Side-chain swaps in a minibinder against a Bradyrhizobium HEPN domain

Target, a MAE-28990/MAE-18760-like HEPN domain-containing protein from Bradyrhizobium: MLTTEELLNGLSPELTLRFFATFARMEFALKQLRLLRFTAEGEVAQIGHPRLVARLGAGFFQAVEAAHVAETLIAIPPKHFIVNGDGGVEFGEQPAPIGTTSDLIGATWRVRNNLFHGNKLFPANRERDEDLMTDALAVLDMILQALPDVSMAFQEPQQYF

Starting design, an 80-residue minibinder: QHVSAKDFIDLLKEILKELNDDDDDDDDDEKALLAAIEAFPKNGDYKKALEAVYAFVAKKFGSKRAKEVVEILEEFIENN

Folding the sequences together gives this model.
């Protein structure tokens, strides 16, 4: 049976745990504030990136860029994991550098998705993976700074039960 | 202060993707909408773009969805 360290395969345990816990709390907060995908009643609740982006505004990307906290994520964003022409899966082409709030939010959640949904031969590049995780966490922190209601729900989730 | 055409279009594409799960089809009406919005002046006059978005979404997905989409885009512009 593999140990926790072997399963992490070189990823920092502290960074990985903080990444998981922070995203879990953020997604709870966003769902409680009804920042949801377009869905019918009874369907699984999922985060709606457009509603979050609308709350943040176009200036959010400019603020993140000016803060210099997510430079790897912006310059070399994570690739999309796609179905290829023979019904298999592969990473697509390297996306262009991020230039908008919508693109930044999508890329931030793509770091989380690529790590947790079996999209990577894990880890293909520990340094890049940890740089992306660190940058994604910085973006989440700036979301909390920008949106006081999200920050409140993130910090005190029990008030929503 | 300024929402660029790229900012607006990137958000609109993500909205349309969430509304329509078969988003890799060639939809000529969608392509025409996006091209028309790219041609609008970049100096913050999005009223014609919002009217065009409303008309497209109302035709394809109904007026309730069109109102929701326009409200999201209006909030985005307002929070700039």
């Amino acid at each position: 049976m593999l140990t926790t360290e072997e399963l992490l395969n070189g990823l920092s345990p502290e960074l990985t745990l903080r990444f998981f816990a922070t995203f879990a709390r953020m997604e709870f907060a966003l769902k409680q504030l009804r920042l949801l995908r377009f869905t019918a009643e009874g369907e699984v609740a999922q985060i709606g990136h457009p509603r979050l982006v609308a709350r943040l505004g176009a200036g959010f990307f400019q603020a993140v860029e000016a803060a210099h906290v997510a430079e790897t994520l912006i310059a070399i964003p994570p690739k999309h994991f796609i179905v290829n022409g023979d019904g298999g899966v592969e990473f697509g082409e390297q996306p262009a550098p991020i230039g908008t709030t919508s693109d930044l939010i999508g890329a931030t959640w793509r770091v989380r998705n690529n790590l947790f949904h079996g999209n990577k031969l894990f880890p293909a590049n520990r340094e890049r993976d940890e740089d992306l995780m660190t940058d994604a966490l910085a973006v989440l922190d700036m979301i909390l700074q920008a949106l006081p209601d999200v920050s409140m729900a993130f910090q005190e989730p029990q008030q929503y039960f | 202060q300024h929402v660029s055409a790229k900012d607006f279009i990137d958000l609109l594409k993500e909205i349309l993707k969430e509304l329509n799960d078969d988003d890799d089809d060639d939809d000529d009406d969608e392509k025409a909408l996006l091209a028309a919005i790219e041609a609008f002046p970049k100096n913050g006059d999005y009223k014609k773009a919002l009217e065009a978005v409303y008309a497209f979404v109302a035709k394809k997905f109904g007026s309730k969805r069109a109102k929701e989409v326009v409200e999201i885009l209006e909030e985005f512009i307002e929070n700039n």

The site on the target comprised a loop bearing Arg37 and Phe38, a helical stretch from His49 to Ala58, and a patch around Thr100, Ser102 and Asp103. The binder lay against it with helices 1 and 4. All structures and outcomes here were computed rather than measured, and real binding may differ.

The first design was D10S+E14A, both in binder helix 1. Asp10 had hydrogen-bonded to target Thr100 while close to the like charge of Asp103, and Glu14 had rested on target Pro50. The pair was predicted to improve binding and became the current lead. Ser10 kept the Thr100 bond and added a backbone hydrogen bond to target Ser102, while Ala14 only grazed the target. Binder Lys6 reached target Gly99, and binder Asp21 lost its salt bridge to Arg37. Relief of charge repulsion probably helped, though neither swap was tested alone.

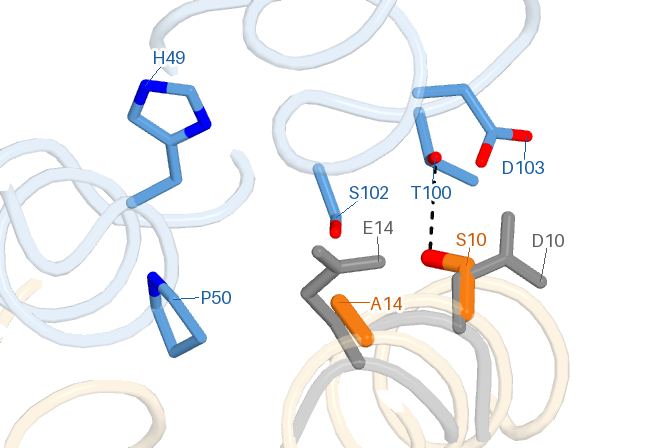
D10S+E14A near target Pro50, Thr100, Ser102 and Asp103, with old side chains gray, new ones orange and target residues blue. Only one of the repeated predictions is pictured each time, with dashes for its possible hydrogen bonds; only those that persist from model to model count as bonds in the text.

F40L+E78K+N80S changed binder Phe40 and Glu78, neither in steady contact, and the terminal Asn80, which brushed target Ala58. Predicted binding improved, so these swaps joined D10S+E14A in the current lead. Ser80 lay against Ala58 and hydrogen-bonded to its backbone, while Leu40 and Lys78 stayed off the target. That bond was a plausible reason, although indirect help from the other swaps could not be excluded. In this model the Lys6 contact with Gly99 was gone and the Asp21 salt bridge was back.

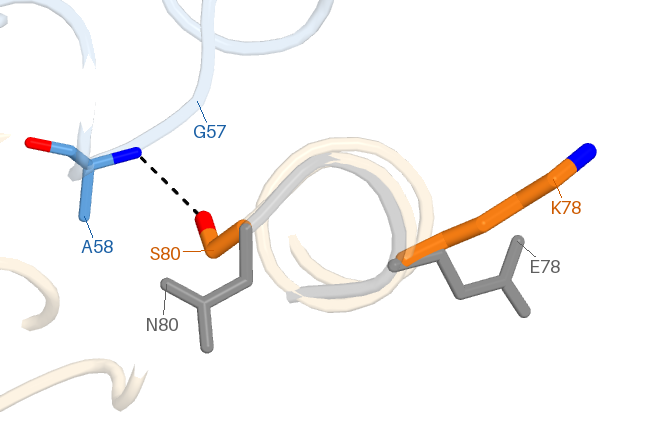
N80S and E78K, shown with target Gly57 and Ala58.

D7Y+L19N altered helix 1, where Asp7 had touched target Ala58 and Leu19 had leaned on target Phe38. The design was predicted to impair binding. Tyr7 reached both Ala58 and Thr100, but Asn19 made no lasting contact, and binder Ile15, Arg65 and Val69 also left Phe38. Arg65 now sat near the like charge of target Arg51. Losing the nonpolar cover around the Phe38 ring seemed the likeliest cost.

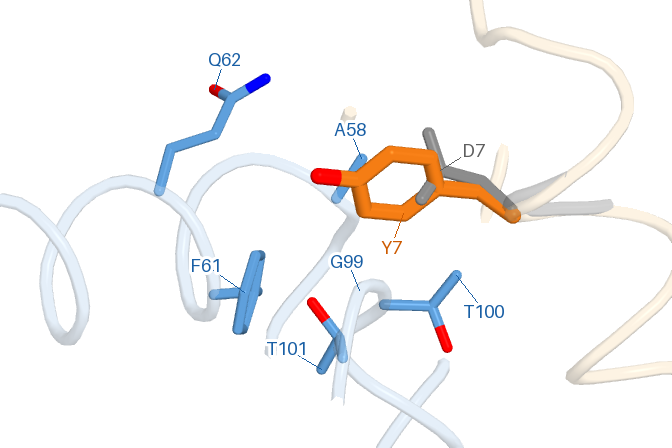
D7Y beside target Ala58, Gly99 and Thr100.

Next came E18L+D21Q. In the current lead, binder Glu18 lay against target Arg37, Phe38 and Pro50 and hydrogen-bonded to the His49 backbone, while Asp21 paired with Arg37. Predicted binding was essentially unchanged, and the swaps were not kept. Leu18 settled against Phe38, Gly48 and Pro50, Gln21 lost touch with the target, and binder Arg65 traded Phe38 for a salt bridge with target Glu43. Either the lost polar contacts mattered little or the new contacts offset them.

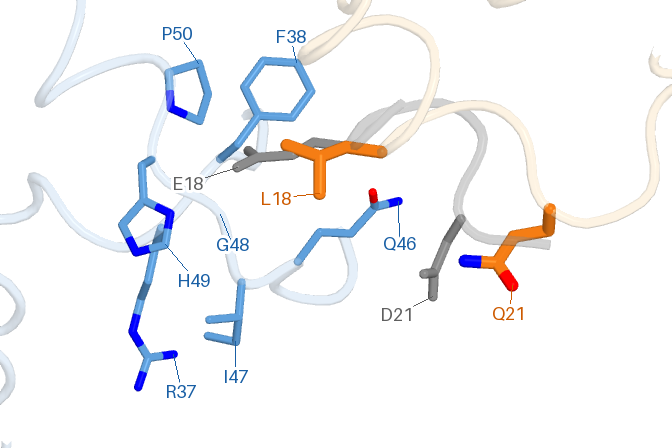
E18L+D21Q with target Arg37, Phe38, Gly48, His49 and Pro50.

In S10I+K17R, the outgoing Ser10 had hydrogen-bonded to target Thr100 and, through backbone, to Ser102, whereas Lys17 had scarcely reached Arg37. The prediction was for impaired binding. Ile10 still touched Thr100 but made neither bond, and Arg17 found no stable partner. This polar patch appeared to prefer a side chain capable of hydrogen bonding.

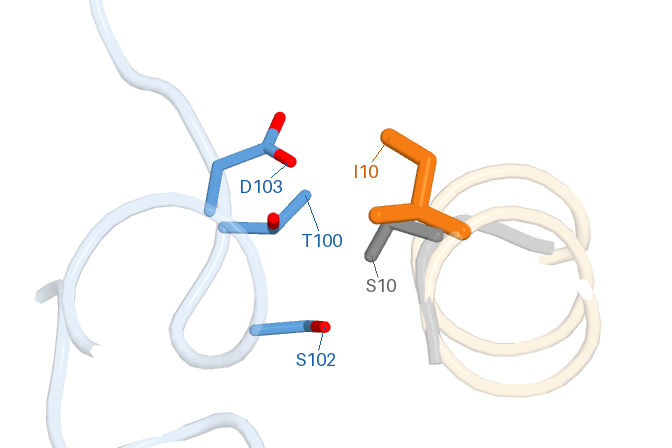
S10I facing target Thr100, Ser102 and Asp103.

Q1H+E18D+N79D replaced Gln1, which touched target Gly59, Glu18 with its bond to the His49 backbone, and Asn79, which hydrogen-bonded to the backbone of target Ala54. Together they were predicted to impair binding. His1 touched more of the target and Asp18 formed a salt bridge with Arg37, but the His49 and Ala54 bonds vanished, and binder Ile72 left Pro50. Aspartate cannot donate a hydrogen bond as asparagine does, which may explain the loss at position 79.

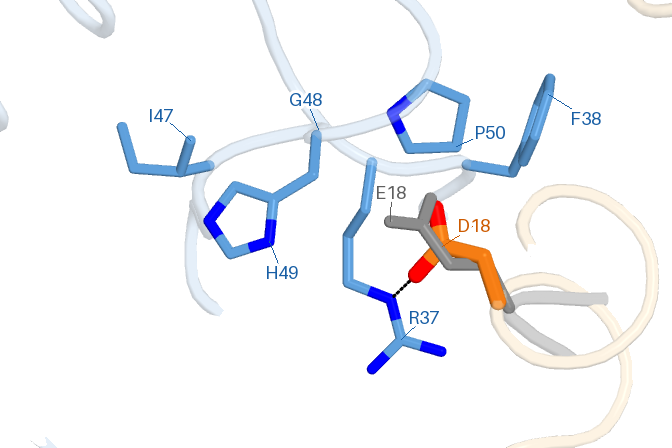
E18D among target Arg37, Phe38, His49 and Pro50.

Of the binder residues changed in Y46E+V69S+E74Q, only Val69 had a steady contact, with target Phe38. The swaps were predicted to leave binding much as it was, and the current lead stood. Ser69 did not reach Phe38, and binder Ile15 and Ile72 came off it too. Binder Arg65 paired with target Glu43 and binder Glu68 hydrogen-bonded to Thr39, perhaps in compensation. Some loss of contact with Phe38 thus seemed tolerable.

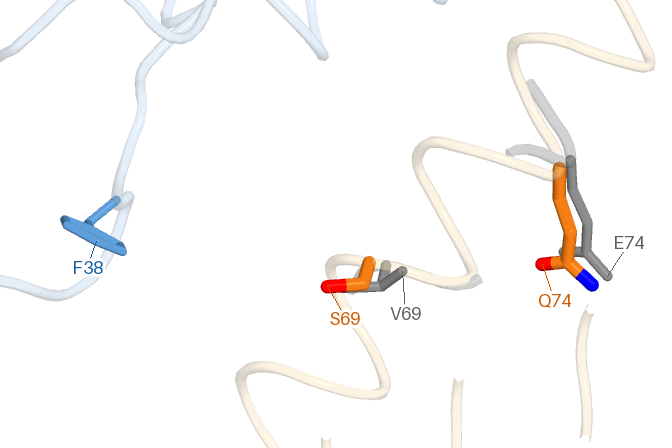
V69S and E74Q, shown with target Phe38.

L11N+F76Y changed two nonpolar residues facing the target helix. Leu11 had sat on Pro50 and Val53, and Phe76 had covered Val53, Ala54, Gly57 and Ala58. Binding was predicted to suffer. Tyr76 retained the phenylalanine's contacts, but Asn11 only skimmed Val53 and Ser102, and binder Asp7 left Ala58. Suspicion fell on the polar amide, a poor match for proline and valine.

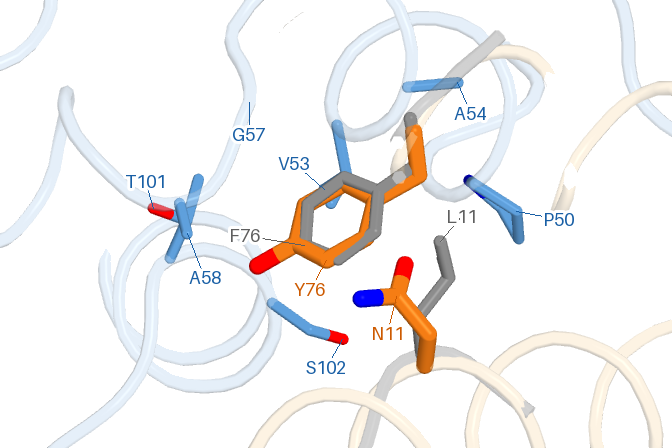
L11N+F76Y against target Pro50, Val53, Ala54, Gly57 and Ala58.

S10T+F76Y paired the same swap of Phe76, on the target helix, with a change to Ser10, the partner of target Thr100 and Ser102. No clear shift in binding was predicted, and neither swap was adopted. Thr10 preserved both hydrogen bonds and also touched Asp103, while Tyr76 again covered the same surface. A hydroxyl at position 10 and a ring at 76 apparently sufficed, which pointed further to L11N in the preceding design.

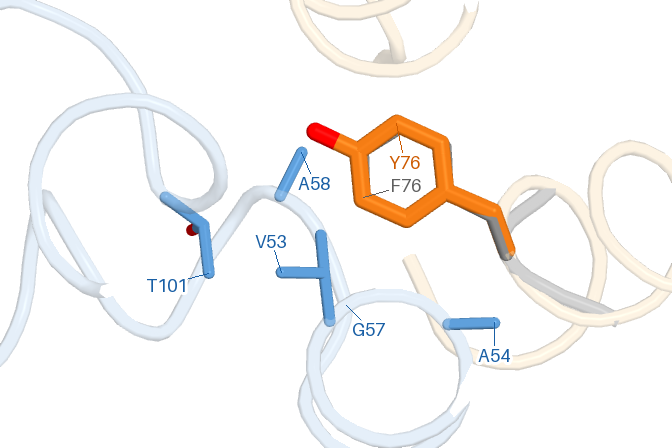
F76Y over target Val53, Ala54, Gly57 and Ala58.

A14L+D21I+I72E involved Ala14, hardly in contact, Asp21, paired with target Arg37, and Ile72, which nestled against target Phe38, Pro50 and Arg51. This design was predicted to impair binding severely. Leu14 reached His49 and Pro50, and Ile21 lost the salt bridge. Glu72 formed one with Arg51 but abandoned Phe38 and Pro50, and binder Ile15 and Val69 also left Phe38. Since Asp21 had been replaced before without harm, a charge in the nonpolar center was the stronger suspect.

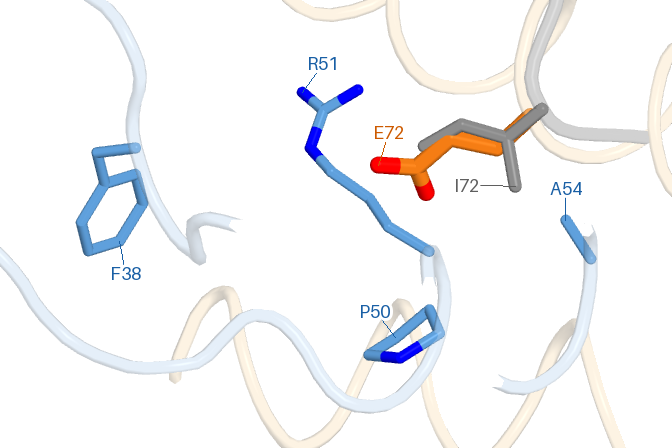
I72E beside target Phe38, Pro50 and Arg51.

L11A+A14I+R65Y swapped Leu11 on target Pro50 and Val53, the lightly touching Ala14, and Arg65 on target Phe38. Impaired binding was the predicted result. Ala11 gave up the leucine's contacts and made only a backbone hydrogen bond to Ser102. Ile14 spread over His49, Pro50, Val53 and Ser102, and Tyr65 stayed on Phe38. Bulk at position 14 apparently could not stand in for Leu11, and may have crowded the site itself.

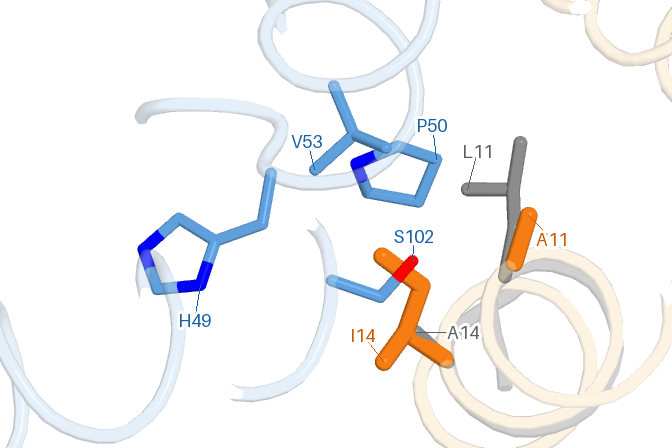
L11A and A14I near target His49, Pro50, Val53 and Ser102.

D7N+E18L+I72R replaced Asp7 at target Ala58, Glu18 near target Arg37 and His49, and Ile72 at Phe38, Pro50 and Arg51. Predicted binding was badly impaired. The binder could not be placed reliably, so no new contacts could be read. E18L had been tolerated earlier, making Arg72 the likelier cause, as it would bring a positive charge onto nonpolar surface beside target Arg51.

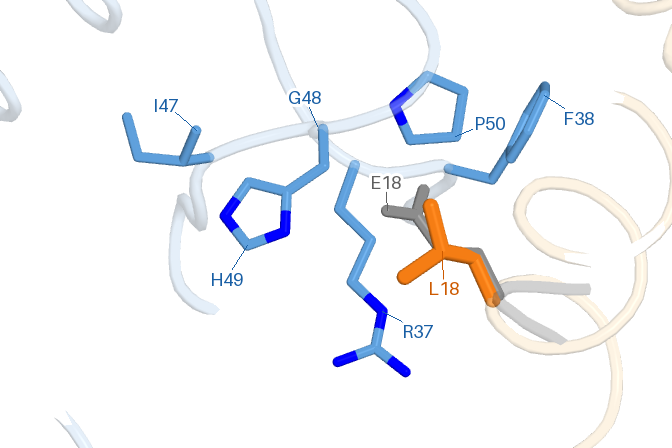
E18L with target Arg37, Phe38, His49 and Pro50, the variant overlaid on the earlier design's pose.

R65I+I72W+F76L kept to helix 4, changing Arg65 on target Phe38, Ile72 between Phe38, Pro50 and Arg51, and Phe76 along Val53 to Ala58. A large impairment of binding was predicted. Ile65 and Trp72 kept their predecessors' partners, but Leu76 reached only Ala54 and Gly57, and binder Ile15 left Phe38. Nonpolar character alone seemed insufficient, with leucine perhaps too small and tryptophan too bulky.

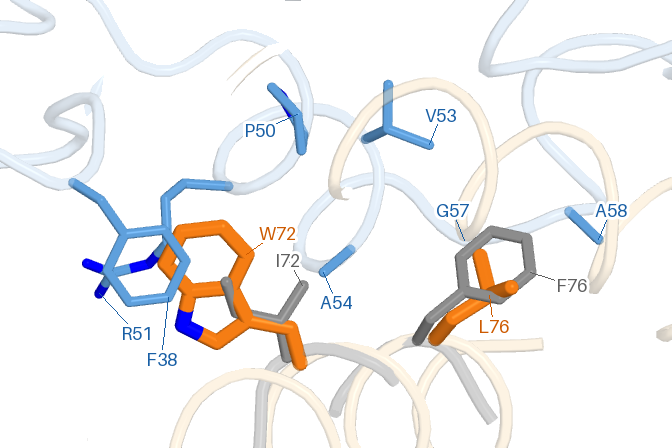
I72W and F76L along target Phe38, Pro50, Val53, Ala54 and Ala58.

In L19P+E68Q+F76Q, Leu19 had rested on target Phe38, Glu68 had grazed Phe38 and Arg51, and Phe76 had lain along the target helix. The swaps were predicted to impair binding sharply. No trustworthy bound arrangement emerged. Proline could have distorted the end of helix 1, and glutamine removed the aromatic face at position 76, but their effects could not be separated.

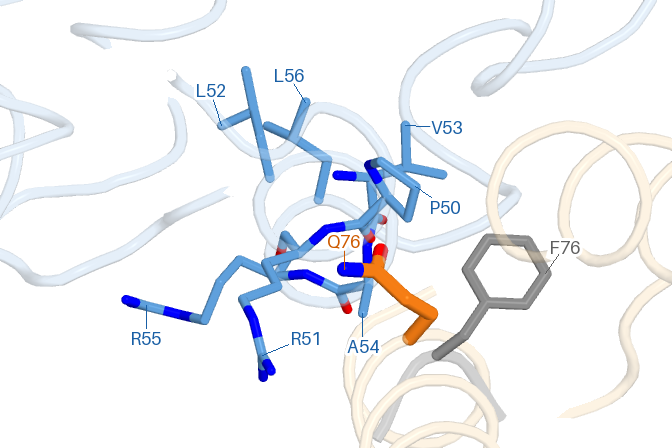
F76Q by target Val53 and Ala54, the variant overlaid on the earlier design's pose.

D7Q+L11F+I72T altered Asp7 at target Ala58, Leu11 at Pro50 and Val53, and Ile72 at Phe38, Pro50 and Arg51. The combination was predicted to impair binding. Gln7 hydrogen-bonded to the backbones of target Ala58 and Thr101, and Phe11 extended to Ala54 and Ser102, but Thr72 held only Pro50. Binder Ile15 left Phe38, and the bonds from Ser10 to target Ser102 and from Glu18 to His49 disappeared. The smaller threonine may have underfilled the center, or the phenylalanine may have displaced helix 1.

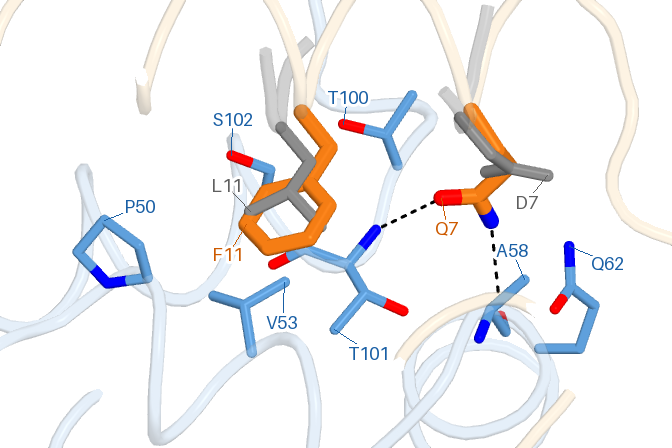
D7Q and L11F near target Pro50, Val53, Ala58, Thr100 and Thr101.

Q1R+D7E changed Gln1, on target Gly59, and Asp7, on target Ala58. Binding was predicted to stay about level, so the current lead remained. Arg1 lost contact, while Glu7 added Thr100 and a hydrogen bond to the Thr101 backbone. These peripheral changes were presumably minor or cancelled out.

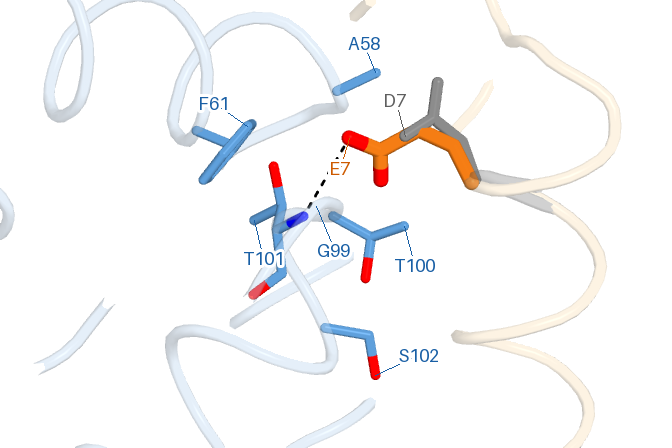
D7E next to target Ala58, Thr100 and Thr101.

I15Y+E18H+V69L replaced binder residues that all touched target Phe38, with Ile15 and Glu18 also meeting Pro50. The model predicted impaired binding. Tyr15 kept only Pro50, His18 hydrogen-bonded to Arg37 instead of His49, and Leu69 had no steady partner. None touched Phe38, and binder Ile72 left it too, suggesting that the larger residues fitted poorly around the ring.

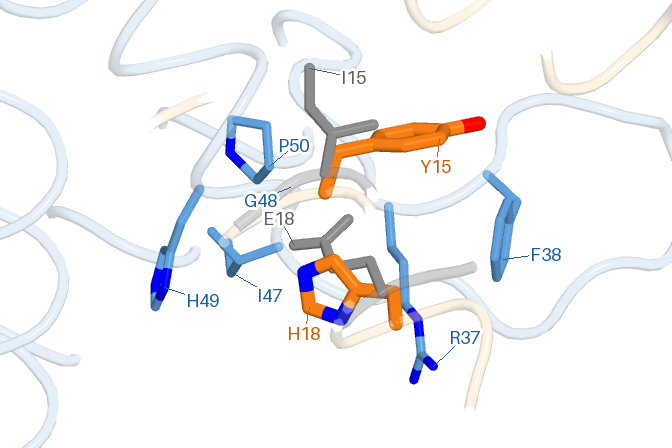
I15Y and E18H with target Arg37, Phe38, His49 and Pro50.

L11N+I15M+L19A ran along the nonpolar face of helix 1, where Leu11 touched target Pro50 and Val53, Ile15 touched Phe38 and Pro50, and Leu19 touched Phe38. It was predicted to impair binding heavily. Asn11 retained only Val53, Met15 only Pro50, and Ala19 nothing steady. Binder Arg65 and Val69 also left Phe38, and Ser10 lost its bond to target Ser102. A new salt bridge from binder Glu68 to target Arg51 apparently could not make up for the lost packing.

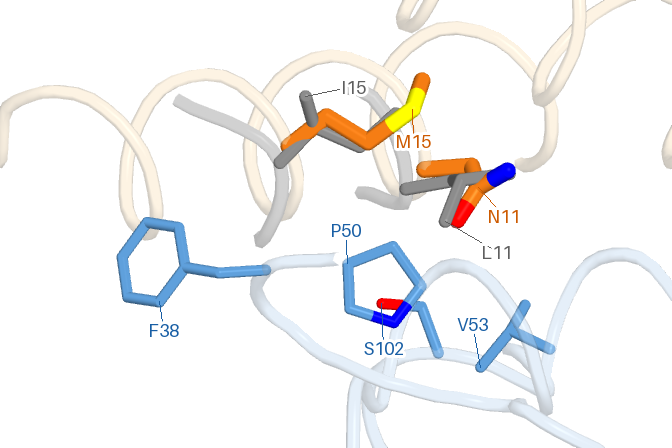
L11N and I15M facing target Phe38, Pro50, Val53 and Ser102.

The best design overall carried D10S+E14A+F40L+E78K+N80S. It had a confidently modelled interface and was predicted to bind better than the start.

Final design: QHVSAKDFISLLKAILKELNDDDDDDDDDEKALLAAIEALPKNGDYKKALEAVYAFVAKKFGSKRAKEVVEILEEFIKNS

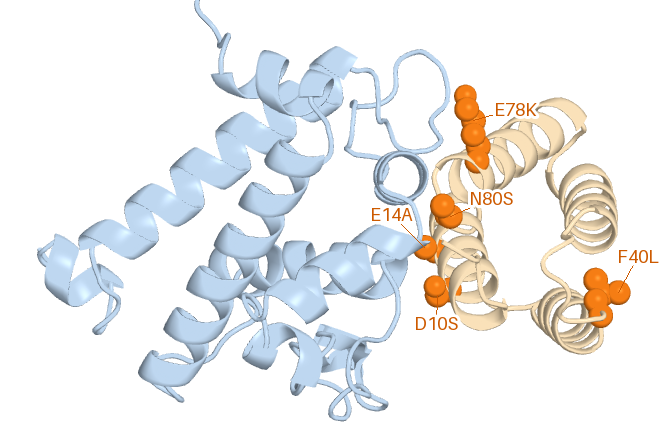
The whole final complex, with the target pale blue, the binder pale orange and side chains that differ from the start as orange spheres.

Because swaps always came in groups, preferences at single positions remained inferences. The predictions favored a well-fitted nonpolar center: binder Leu11 on target Pro50 and Val53, Ile15 and Ile72 on Phe38 and Pro50, Leu19 on Phe38, and phenylalanine or tyrosine at 76 over Val53 to Ala58. Around it they favored serine or threonine at binder position 10 for target Thr100 and Ser102, a small residue at 14, and Asn79 and Ser80 hydrogen-bonding to the target backbone. Binder positions 18, 21 and 69 allowed some change. They disfavored an acid near target Asp103, a charge or a marked change of size at binder position 72, polar or small residues at 11 and 19, and loss of the ring at 76. New salt bridges did not rescue designs that disrupted the nonpolar center.